The binder covers a patch of β-strands, flanked by loops and a helical stretch, on an archaeal cupin type-2 domain-containing protein. It is a nanobody of 120 residues. All structures and outcomes here come from computer prediction, and none has been measured in an experiment.

Target sequence: MRTDTEVYNVNDILEIMSKDGDWCCTFLQSRSMDAGVLRLKPGEDDPQSPHVNDEIYYIIKGDGFITIEGKDVPIKEGSVIFVPAKAKHKFHSNTKELIALYIFAGRDEDITS

Starting nanobody: QVQLQESGGGLVQAGGSLRLSCAASGSILKIPAMGWYRQAPGKEREQVAGIDSFGNTIYADSVKGRFTISRDNDTVYLQMNSLKPEDTAVYYCAASRFPDGDLPEGKAYWGQGTQVTVSS

The predicted pose of the binder on its target:
């Protein structure tokens, strides 16, 4: 799929996710980043494992917690969370639907000697 | 809605090679991560290899240097060289819409599995 569309609307992405029943949708893949939206219902498991990528989450809607390397951090609408590469993390304890934008940074091959 | 179709399994003598492939279909959405798991009888299922959209790869220690994962769009391959009887297992293709190279088991899409048998 081409990636030359540069304007996205999160509501359109959420509508697609609802039709497909998916918990997330990656809508952008480029050389230097992937971006998408995740949605977790209350009690829905966040299936994430540690990633080799640095990542940012922006909380679009909802509240709850994110556990990062065993430490619980409260989050709410507007929270921006940096998760460094390889850090274990999970969203949890949201009492309402939690919606977040995610951005995964690519890695420069020069760094990985 | 993602369907994974595996191919390339079979019977091979120790020291031989096989190439597995897995094509994803049935979705217009991106699939940022793909990989392979295996399960031998009486053993727990283990991740063999994974690849993300940036080309970062991971391998189980037991296959490093012998197996190579690669990807072309929504098709993932596993080149298996220097096969040992201990590699005998059902190999499962896995895919995720989340860019997680360690493929989350609870929300990954799975193929039906393909048998690899390595005879001595």
């Amino acid at each position: 799929m081409r990636t030359d569309t540069e304007v996205y609307n999160v509501n359109d992405i959420l509508e697609i996710m609802s039709k497909d029943g998916d918990w997330c949708c990656t809508f952008l893949q480029s050389r230097s980043m992937d971006a998408g939206v995740l949605r977790l219902k209350p009690g829905e498991d966040d299936p994430q494992s540690p990633h080799v990528n640095d990542e940012i989450y922006y909380i679009i809607k909802g509240d709850g917690f994110i556990t990062i390397e065993g430490k619980d951090v409260p989050i709410k609408e507007g929270s921006v969370i940096f998760v460094p590469a390889k850090a274990k993390h999970k969203f949890h304890s949201n009492t309402k639907e939690l919606i977040a934008l995610y951005i995964f940074a690519g890695r420069d091959e020069d760094i990985t000697s | 809605q993602v369907q994974l179709q595996e191919s390339g399994g079979g019977l091979v003598q120790a020291g031989g090679s096989l190439r597995l492939s897995c094509a994803a279909s049935g979705s217009i959405l991106k699939i940022p991560a793909m990989g392979w798991y295996r399960q031998a009888p009486g053993k727990e299922r283990e991740q063999v290899a994974g690849i993300d959209s940036f080309g970062n790869t991971i391998y189980a220690d037991s296959v490093k240097g012998r197996f190579t994962i690669s990807r072309d769009n929504d098709t993932v391959y596993l080149q298996m060289n220097s096969l040992k009887p201990e590699d005998t297992a059902v190999y499962y293709c896995a895919a995720s819409r989340f860019p997680d190279g360690d493929l989350p088991e609870g929300k990954a899409y799975w193929g039906q599995g393909t048998q690899v048998t390595v005879s001595s």

Residues are numbered sequentially along each chain, not by an antibody scheme. Mutations are always in the binder, and the residues they touch belong to the target. Each variant is built on the incumbent, the best design so far, and compared with it.

Phe54, in the binding loop CDR2, lies against target Arg31 through Asp34, Asn53, and Phe104 through Gly106. What does Phe54 to Arg do?

Result: The mutation is predicted to be harmless but no help, so the starting design stays. Arg54 forms a salt bridge with Asp34 and hydrogen-bonds to the backbone of Ser30 and Met33, while binder Ser53 switches from Asp34 to Gln29. These polar bonds may roughly repay the lost ring packing.

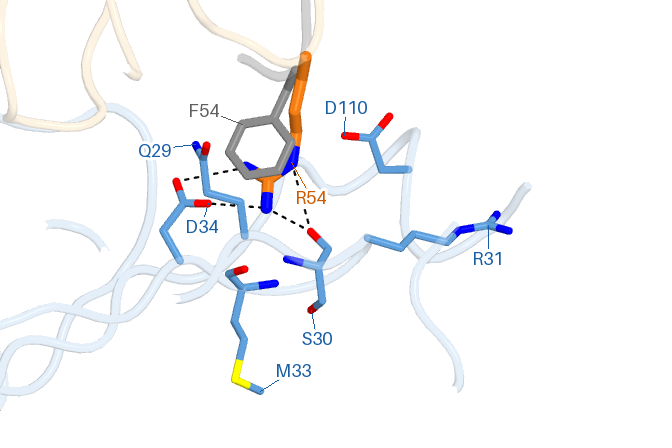
Phe54 to Arg near target Ser30, Met33 and Asp34, with the old binder laid onto the new pose, the old side chain gray, the new one orange and target residues blue. Throughout, dashed lines are the polar contacts of just the one model drawn; the text goes by what most predictions agree on, which may be fewer bonds.

In CDR1, Leu29 rests on target Ile16 and Cys25. How does Leu29 to Tyr fare?

Result: The modelled interaction gets stronger, and this variant becomes the incumbent. Tyr29 keeps both contacts and adds Ile13 and Phe27. The larger ring probably covers this hydrophobic patch more fully. Binder Lys30 also trades its contacts with Phe27 and Leu28 for a backbone hydrogen bond to Gln29.

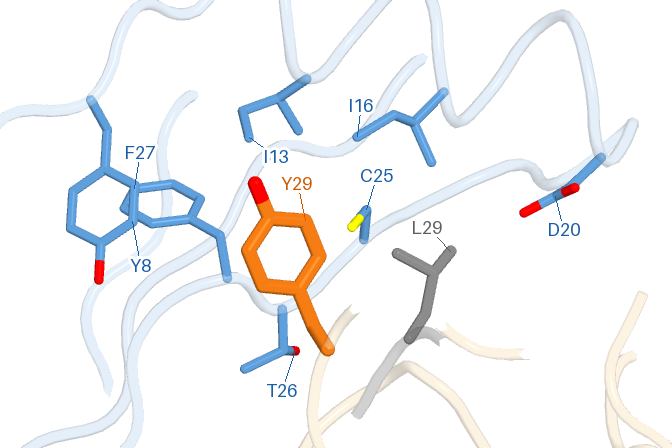
Leu29 to Tyr among target Ile13, Ile16, Cys25 and Phe27.

Phe54 and the CDR3 residue Pro99 both touch target Asp34 and Phe104, and Pro99 also meets Tyr102. What follows from Phe54 to His with Pro99 to Phe?

Result: Computed binding goes down sharply, and the variant is dropped. It cannot be placed reliably on the target. A more polar ring at 54 or a bulky replacement for the rigid proline could each be responsible.

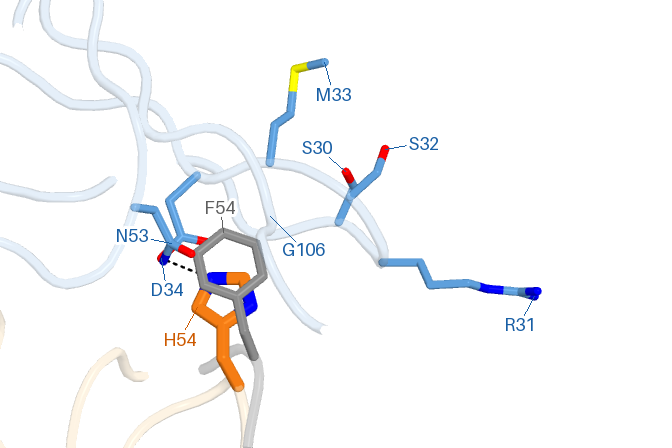
Phe54 to His beside target Ser32, Met33, Asp34 and Gly106.

Ser53 touches target Gln29 and hydrogen-bonds to Asp34. What is the effect of Ser53 to Asp?

Result: It is predicted to be very harmful and is rejected. The pose becomes uncertain, but a likely cause is that a hydrogen-bond donor gives way to a negative charge, which Asp34 would repel.

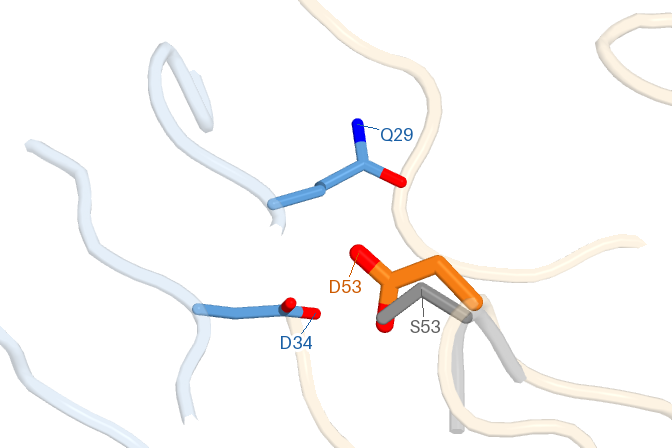
Ser53 to Asp near target Gln29 and Asp34, with the variant laid onto the earlier pose.

Arg97 forms salt bridges with target Asp20 and Asp22, touches Cys24, and bonds through its backbone to Thr26. Tyr109 hydrogen-bonds to Asp22. How do Arg97 to Leu and Tyr109 to Ile compare with the incumbent?

Result: The pair is inferior by the score and is not kept. Leu97 still touches Asp22 and bonds to Thr26, but Ile109 makes no lasting contact, and binder Tyr29 slips off Ile13 and Ile16. Removing both polar partners of Asp22 may be too costly.

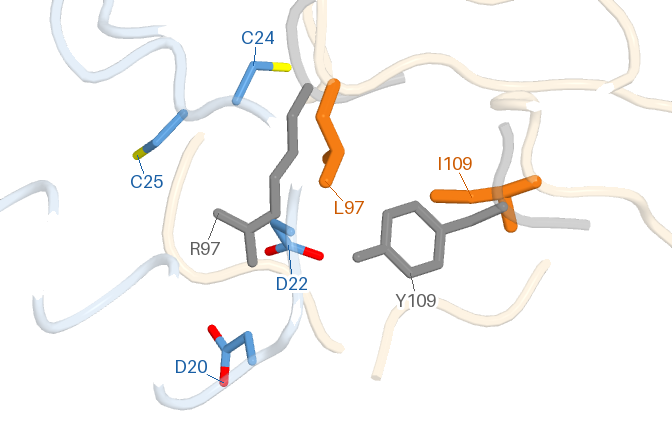
Arg97 to Leu and Tyr109 to Ile near target Asp20, Asp22 and Cys24.

Lys30 touches target Gln29 and makes a backbone hydrogen bond with it, while Arg97 pairs with Asp20 and Asp22. What about Lys30 to Asn with Arg97 to Trp?

Result: The modelled interaction gets much weaker, so the incumbent stands. No dependable pose emerges. Tryptophan may be too bulky here, though the lysine mutation could also be to blame.

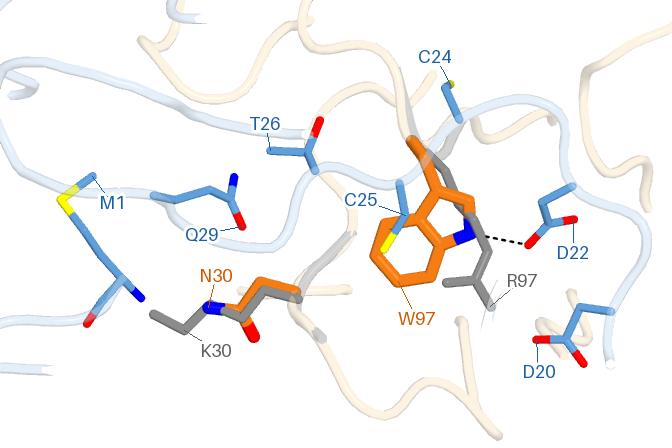
Lys30 to Asn and Arg97 to Trp with target Asp20, Asp22, Thr26 and Gln29.

Tyr29 covers target Ile13, Ile16, Cys25 and Phe27, and Pro99 sits against Asp34, Tyr102 and Phe104. Where do Tyr29 to Val and Pro99 to Gln lead?

Result: Computed binding goes down, and neither is adopted. The placement is too uncertain to read contacts. Valine may be too short to span the patch, and glutamine may loosen CDR3.

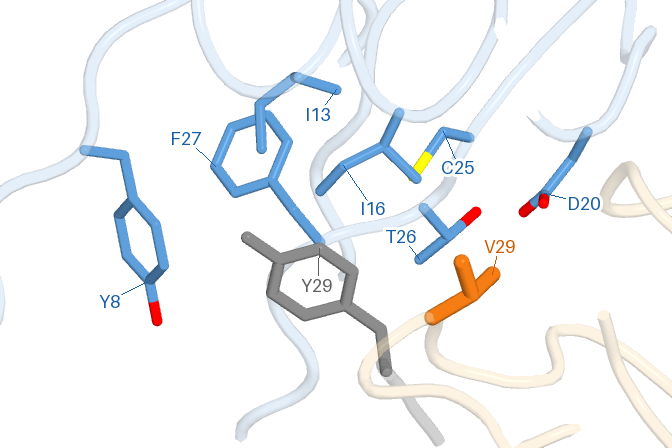
Tyr29 to Val facing target Ile13, Ile16, Cys25 and Phe27.

Arg97 holds its salt bridges to target Asp20 and Asp22, while Asp102 only grazes Ser49. What happens with Arg97 to Leu and Asp102 to Arg?

Result: This variant is superior by the score, and both mutations carry forward. Leu97 keeps contact with Asp22 and a backbone bond to Thr26, and Arg102 just brushes Ser49, so the contacts do not explain the gain. The salt bridges are evidently dispensable here. Since Leu97 also appeared in a losing pair, its partner mutation seems to matter.

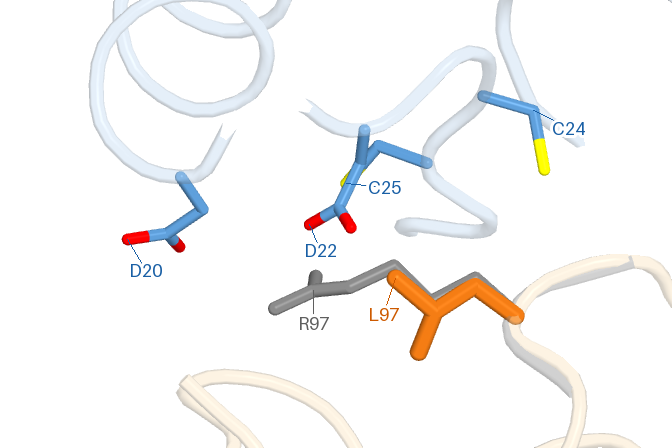
Arg97 to Leu beside target Asp20, Asp22 and Cys24.

Phe54 now lies across target Ser32, Met33, Asp34 and Phe104 through Gly106. How does Phe54 to Gln perform?

Result: It is predicted to be very harmful and is discarded. The binder has no well-defined position. Glutamine plausibly offers neither the ring's broad face nor arginine's compensating charge.

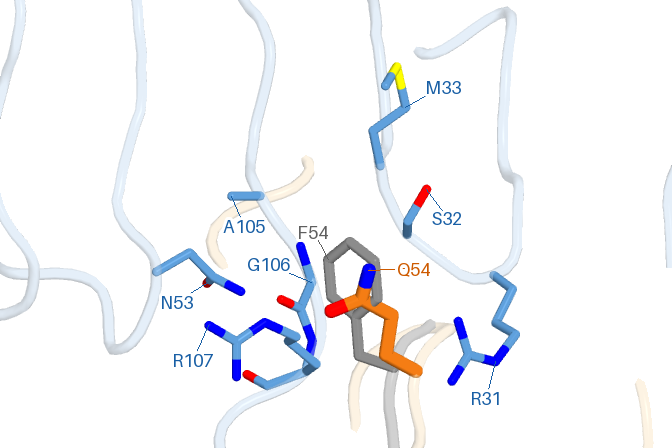
Phe54 to Gln near target Ser32, Met33, Ala105 and Gly106, with the variant laid onto the earlier pose.

Thr57 in CDR2 has no regular partner on the target, and Arg102 lightly touches Ser49. What comes of Thr57 to His with Arg102 to His?

Result: The modelled interaction gets weaker, leaving the incumbent in place. His57 stays clear of the target, His102 settles against Ser49, and binder Tyr29 loses Ile13. Losing a positive charge might matter on this acidic target, but the mutations cannot be separated.

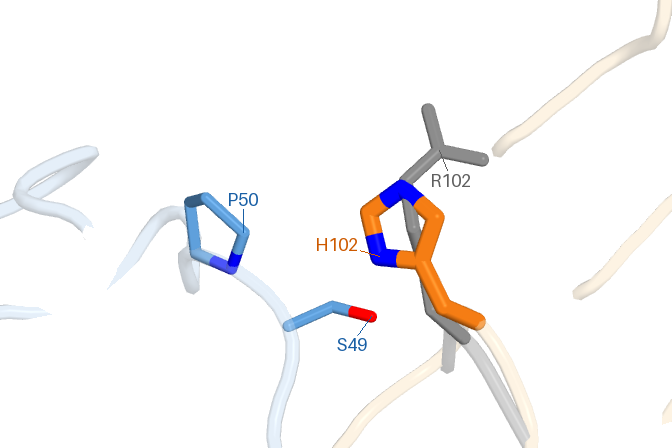
Arg102 to His next to target Ser49 and Pro50.

Asp52 skims target Val52 and Asn53, and Asp100 hydrogen-bonds to His51. How do Asp52 to Pro and Asp100 to Asn turn out?

Result: Computed binding falls a long way, and the pair is rejected. Asn100 touches His51 without the hydrogen bond. Pro52 makes no stable contact, and binder Ser53 and Asn56 come away from Gln29 and Val52, respectively, suggesting that proline distorts CDR2.

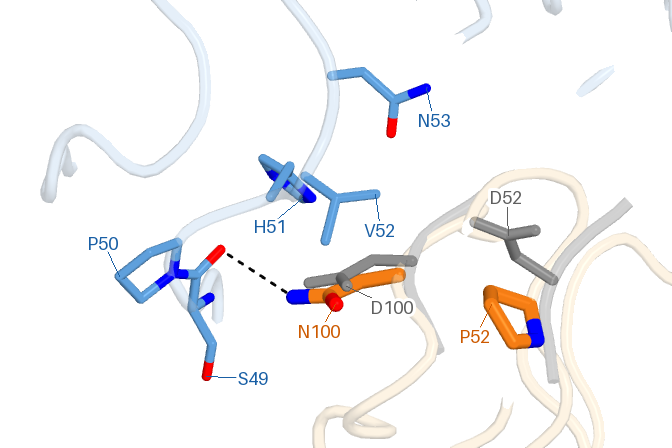
Asp52 to Pro and Asp100 to Asn near target His51, Val52 and Asn53.

Pro99 meets target Asp34, Tyr102 and Phe104, while Asp100 bonds to His51. What do Pro99 to Gln and Asp100 to Ser do together?

Result: The variant is far inferior by the score and is set aside. Its pose is unreliable. Losing proline's rigidity, the bond to His51, or both could unsettle CDR3.

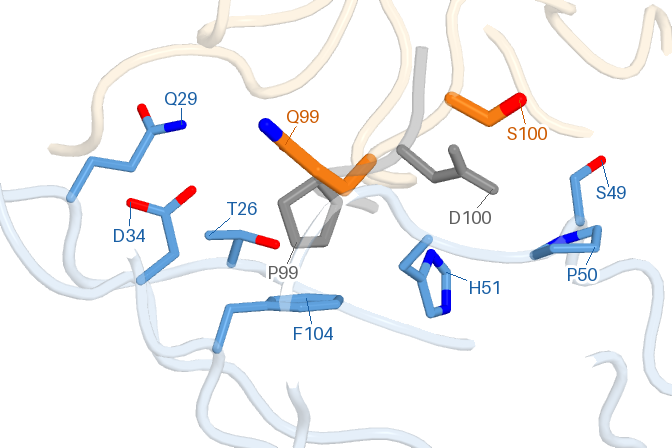
Pro99 to Gln and Asp100 to Ser with target Asp34, His51 and Phe104.

The ring of Phe54 spans target Ser32 through Asp34 and Phe104 through Gly106. What is the outcome of Phe54 to Leu?

Result: The modelled interaction becomes much weaker, so Phe54 stays. Leu54 reaches only Ser32 and Met33. Binder Tyr29 loses Ile13 and Ser53 loses its packing against Gln29, although Asn56 gains a hydrogen bond to Asn53. Hydrophobicity alone appears insufficient without the reach to span this site.

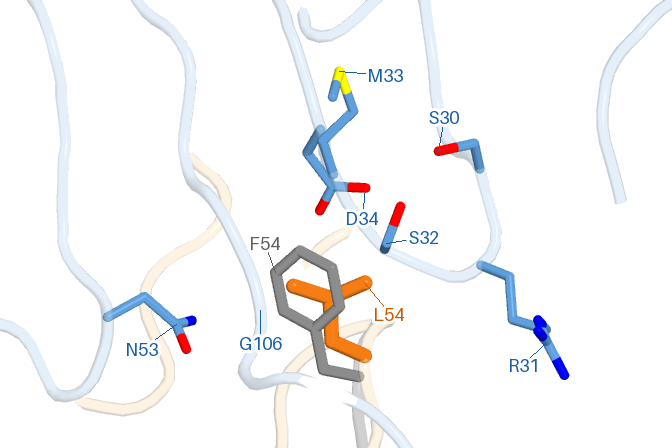
Phe54 to Leu beside target Ser32, Met33, Asp34 and Gly106.

Gly101 and Ala108, both in CDR3, make no persistent contact with the target. What results from Gly101 to Asn with Ala108 to Val?

Result: Computed binding goes up, making this the new incumbent. Neither new side chain engages the target, though binder Gln1 gains a backbone hydrogen bond to Asp20. The pair may steady the loop, but that is conjecture, and neither mutation can be credited alone.

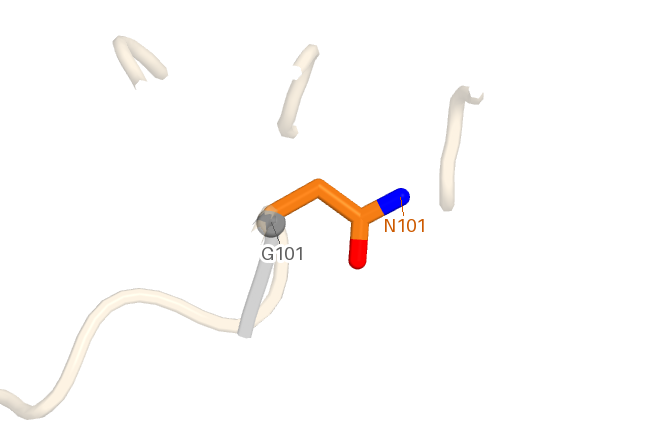
Gly101 to Asn, with no target residue close enough to be drawn.

Tyr29 lies on target Ile13, Ile16, Cys25 and Phe27. Leu97 touches Asp22 and bonds through its backbone to Thr26. How do Tyr29 to Leu and Leu97 to His fare?

Result: They are predicted to be very harmful together and are dropped. Leu29 retains only Ile16 and Cys25, and His97 keeps backbone bonding to Thr26 but leaves Asp22. Binder Gln1 loses its bonds to Asp20, and Ile28 loses Ile16. This fits the earlier advantage of tyrosine, though histidine may share the blame.

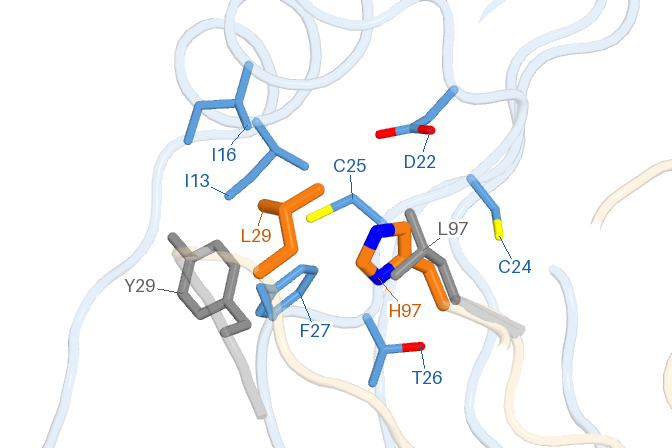
Tyr29 to Leu and Leu97 to His with target Ile16, Asp22, Cys25 and Thr26.

With Tyr29 on the hydrophobic patch and Leu97 against target Asp22, what does Tyr29 to Leu do alongside Leu97 to Val?

Result: Computed binding drops steeply, and the incumbent remains. Val97 touches Asp22 and Cys24 and keeps the Thr26 bond. However, Leu29 only grazes Ile16 and Cys25, and binder Ile28 and Lys30 lose their contact with Ile16 and bond to Gln29, respectively. A looser CDR1 is a likely contributor.

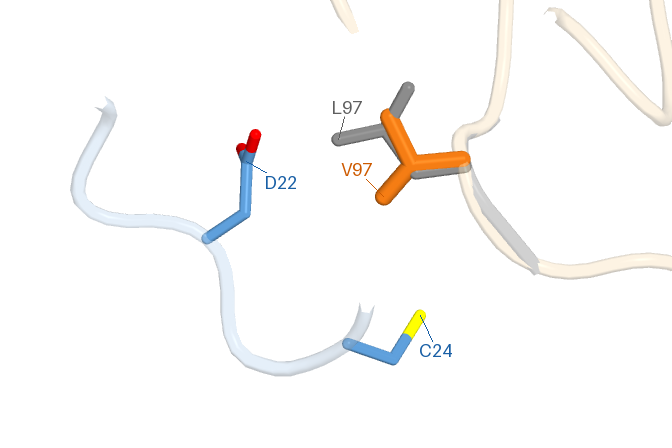
Leu97 to Val near target Asp22 and Cys24.

Pro99 nestles against target Asp34, Tyr102 and Phe104. What does Pro99 to Val do by itself?

Result: This variant is far inferior by the score and is not retained. No trustworthy pose is found. Valine is similar in size and also nonpolar, so proline's ring shape and backbone constraint probably matter.

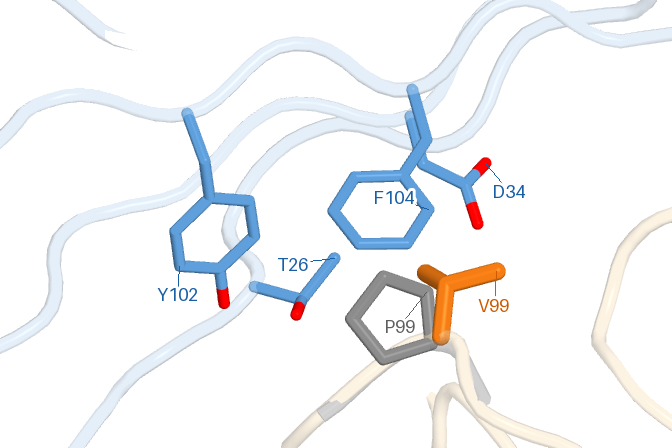
Pro99 to Val near target Asp34, Tyr102 and Phe104, with the variant laid onto the earlier pose.

Tyr29 reaches target Ile13, Ile16, Cys25 and Phe27, and Leu97 rests on Asp22. What follows from Tyr29 to Leu with Leu97 to Asn?

Result: The modelled interaction weakens greatly, and both are rejected. Asn97 hydrogen-bonds to Asp22, but Leu29 merely skims Thr26 and Phe27. Binder Gln1 and Ile28 come off Asp20 and Ile16, respectively. The new polar bond apparently cannot offset the lost packing.

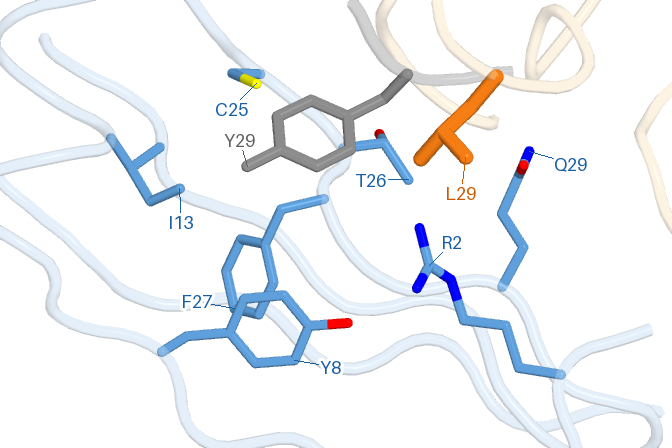
Tyr29 to Leu near target Ile13, Cys25, Thr26 and Phe27.

Leu97 meets target Asp22 with its side chain and Thr26 with its backbone. What is the effect of Leu97 to Gly?

Result: Computed binding goes down heavily, so Leu97 stays. Gly97 makes backbone bonds to Thr26 and Tyr102, and binder Lys30 gains contacts with Thr26 and Phe27, but the Asp22 contact disappears and binder Gln1 leaves Asp20. A side chain here probably fills space and restrains the loop.

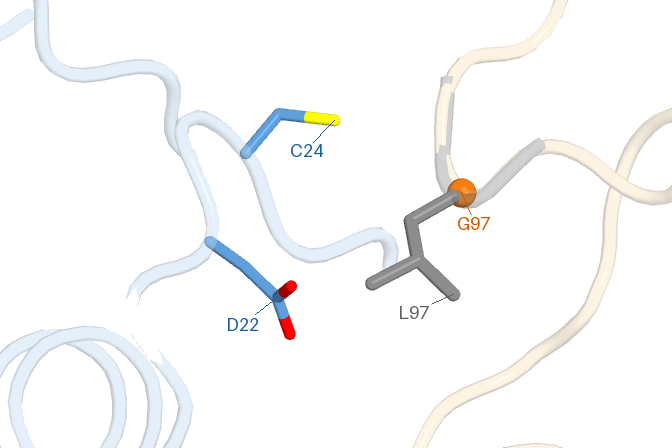
Leu97 to Gly beside target Asp22 and Cys24.

The best design overall carries Leu29 to Tyr, Arg97 to Leu, Gly101 to Asn, Asp102 to Arg and Ala108 to Val. Its predicted binding is far stronger than that of the starting nanobody, and its interface is modelled with confidence.

Final sequence: QVQLQESGGGLVQAGGSLRLSCAASGSIYKIPAMGWYRQAPGKEREQVAGIDSFGNTIYADSVKGRFTISRDNDTVYLQMNSLKPEDTAVYYCAASLFPDNRLPEGKVYWGQGTQVTVSS

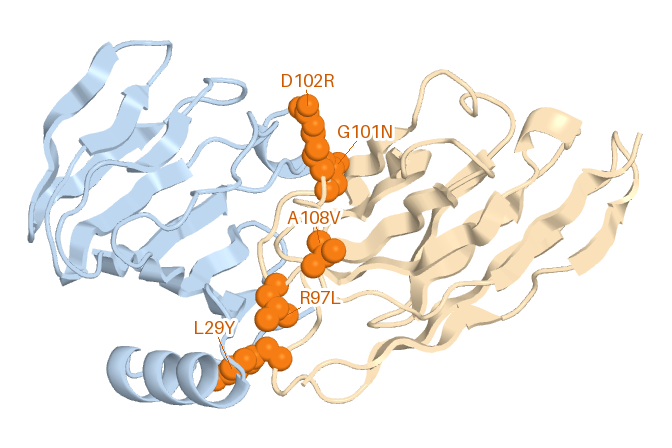
The whole final complex, with the target pale blue, the binder pale orange and the side chains that differ from the start as orange spheres.

The predictions favor tyrosine at binder position 29, covering target Ile13, Ile16, Cys25 and Phe27, and phenylalanine at 54, spanning Ser32 through Asp34, Ala105 and Gly106. Arginine is the only other residue that holds level at 54, tested on the starting design. They also favor serine at 53, bonding to Asp34, and proline at 99, against Tyr102 and Phe104. Binder Phe98, lying on Trp23 and nearby aromatic residues, and Lys107, paired with Glu44, also carry the modelled interface but are never varied.

Position 97 appears to need a side chain, and leucine serves in the company of binder Arg102 and Tyr109. Support for Asp100 bonding to target His51, Tyr109 bonding to Asp22, and the binder's Asn101, Arg102 and Val108 comes only from paired mutations. The predictions argue against smaller side chains at 29 or 54, a negative charge at 53, glycine at 97, and replacing Pro99.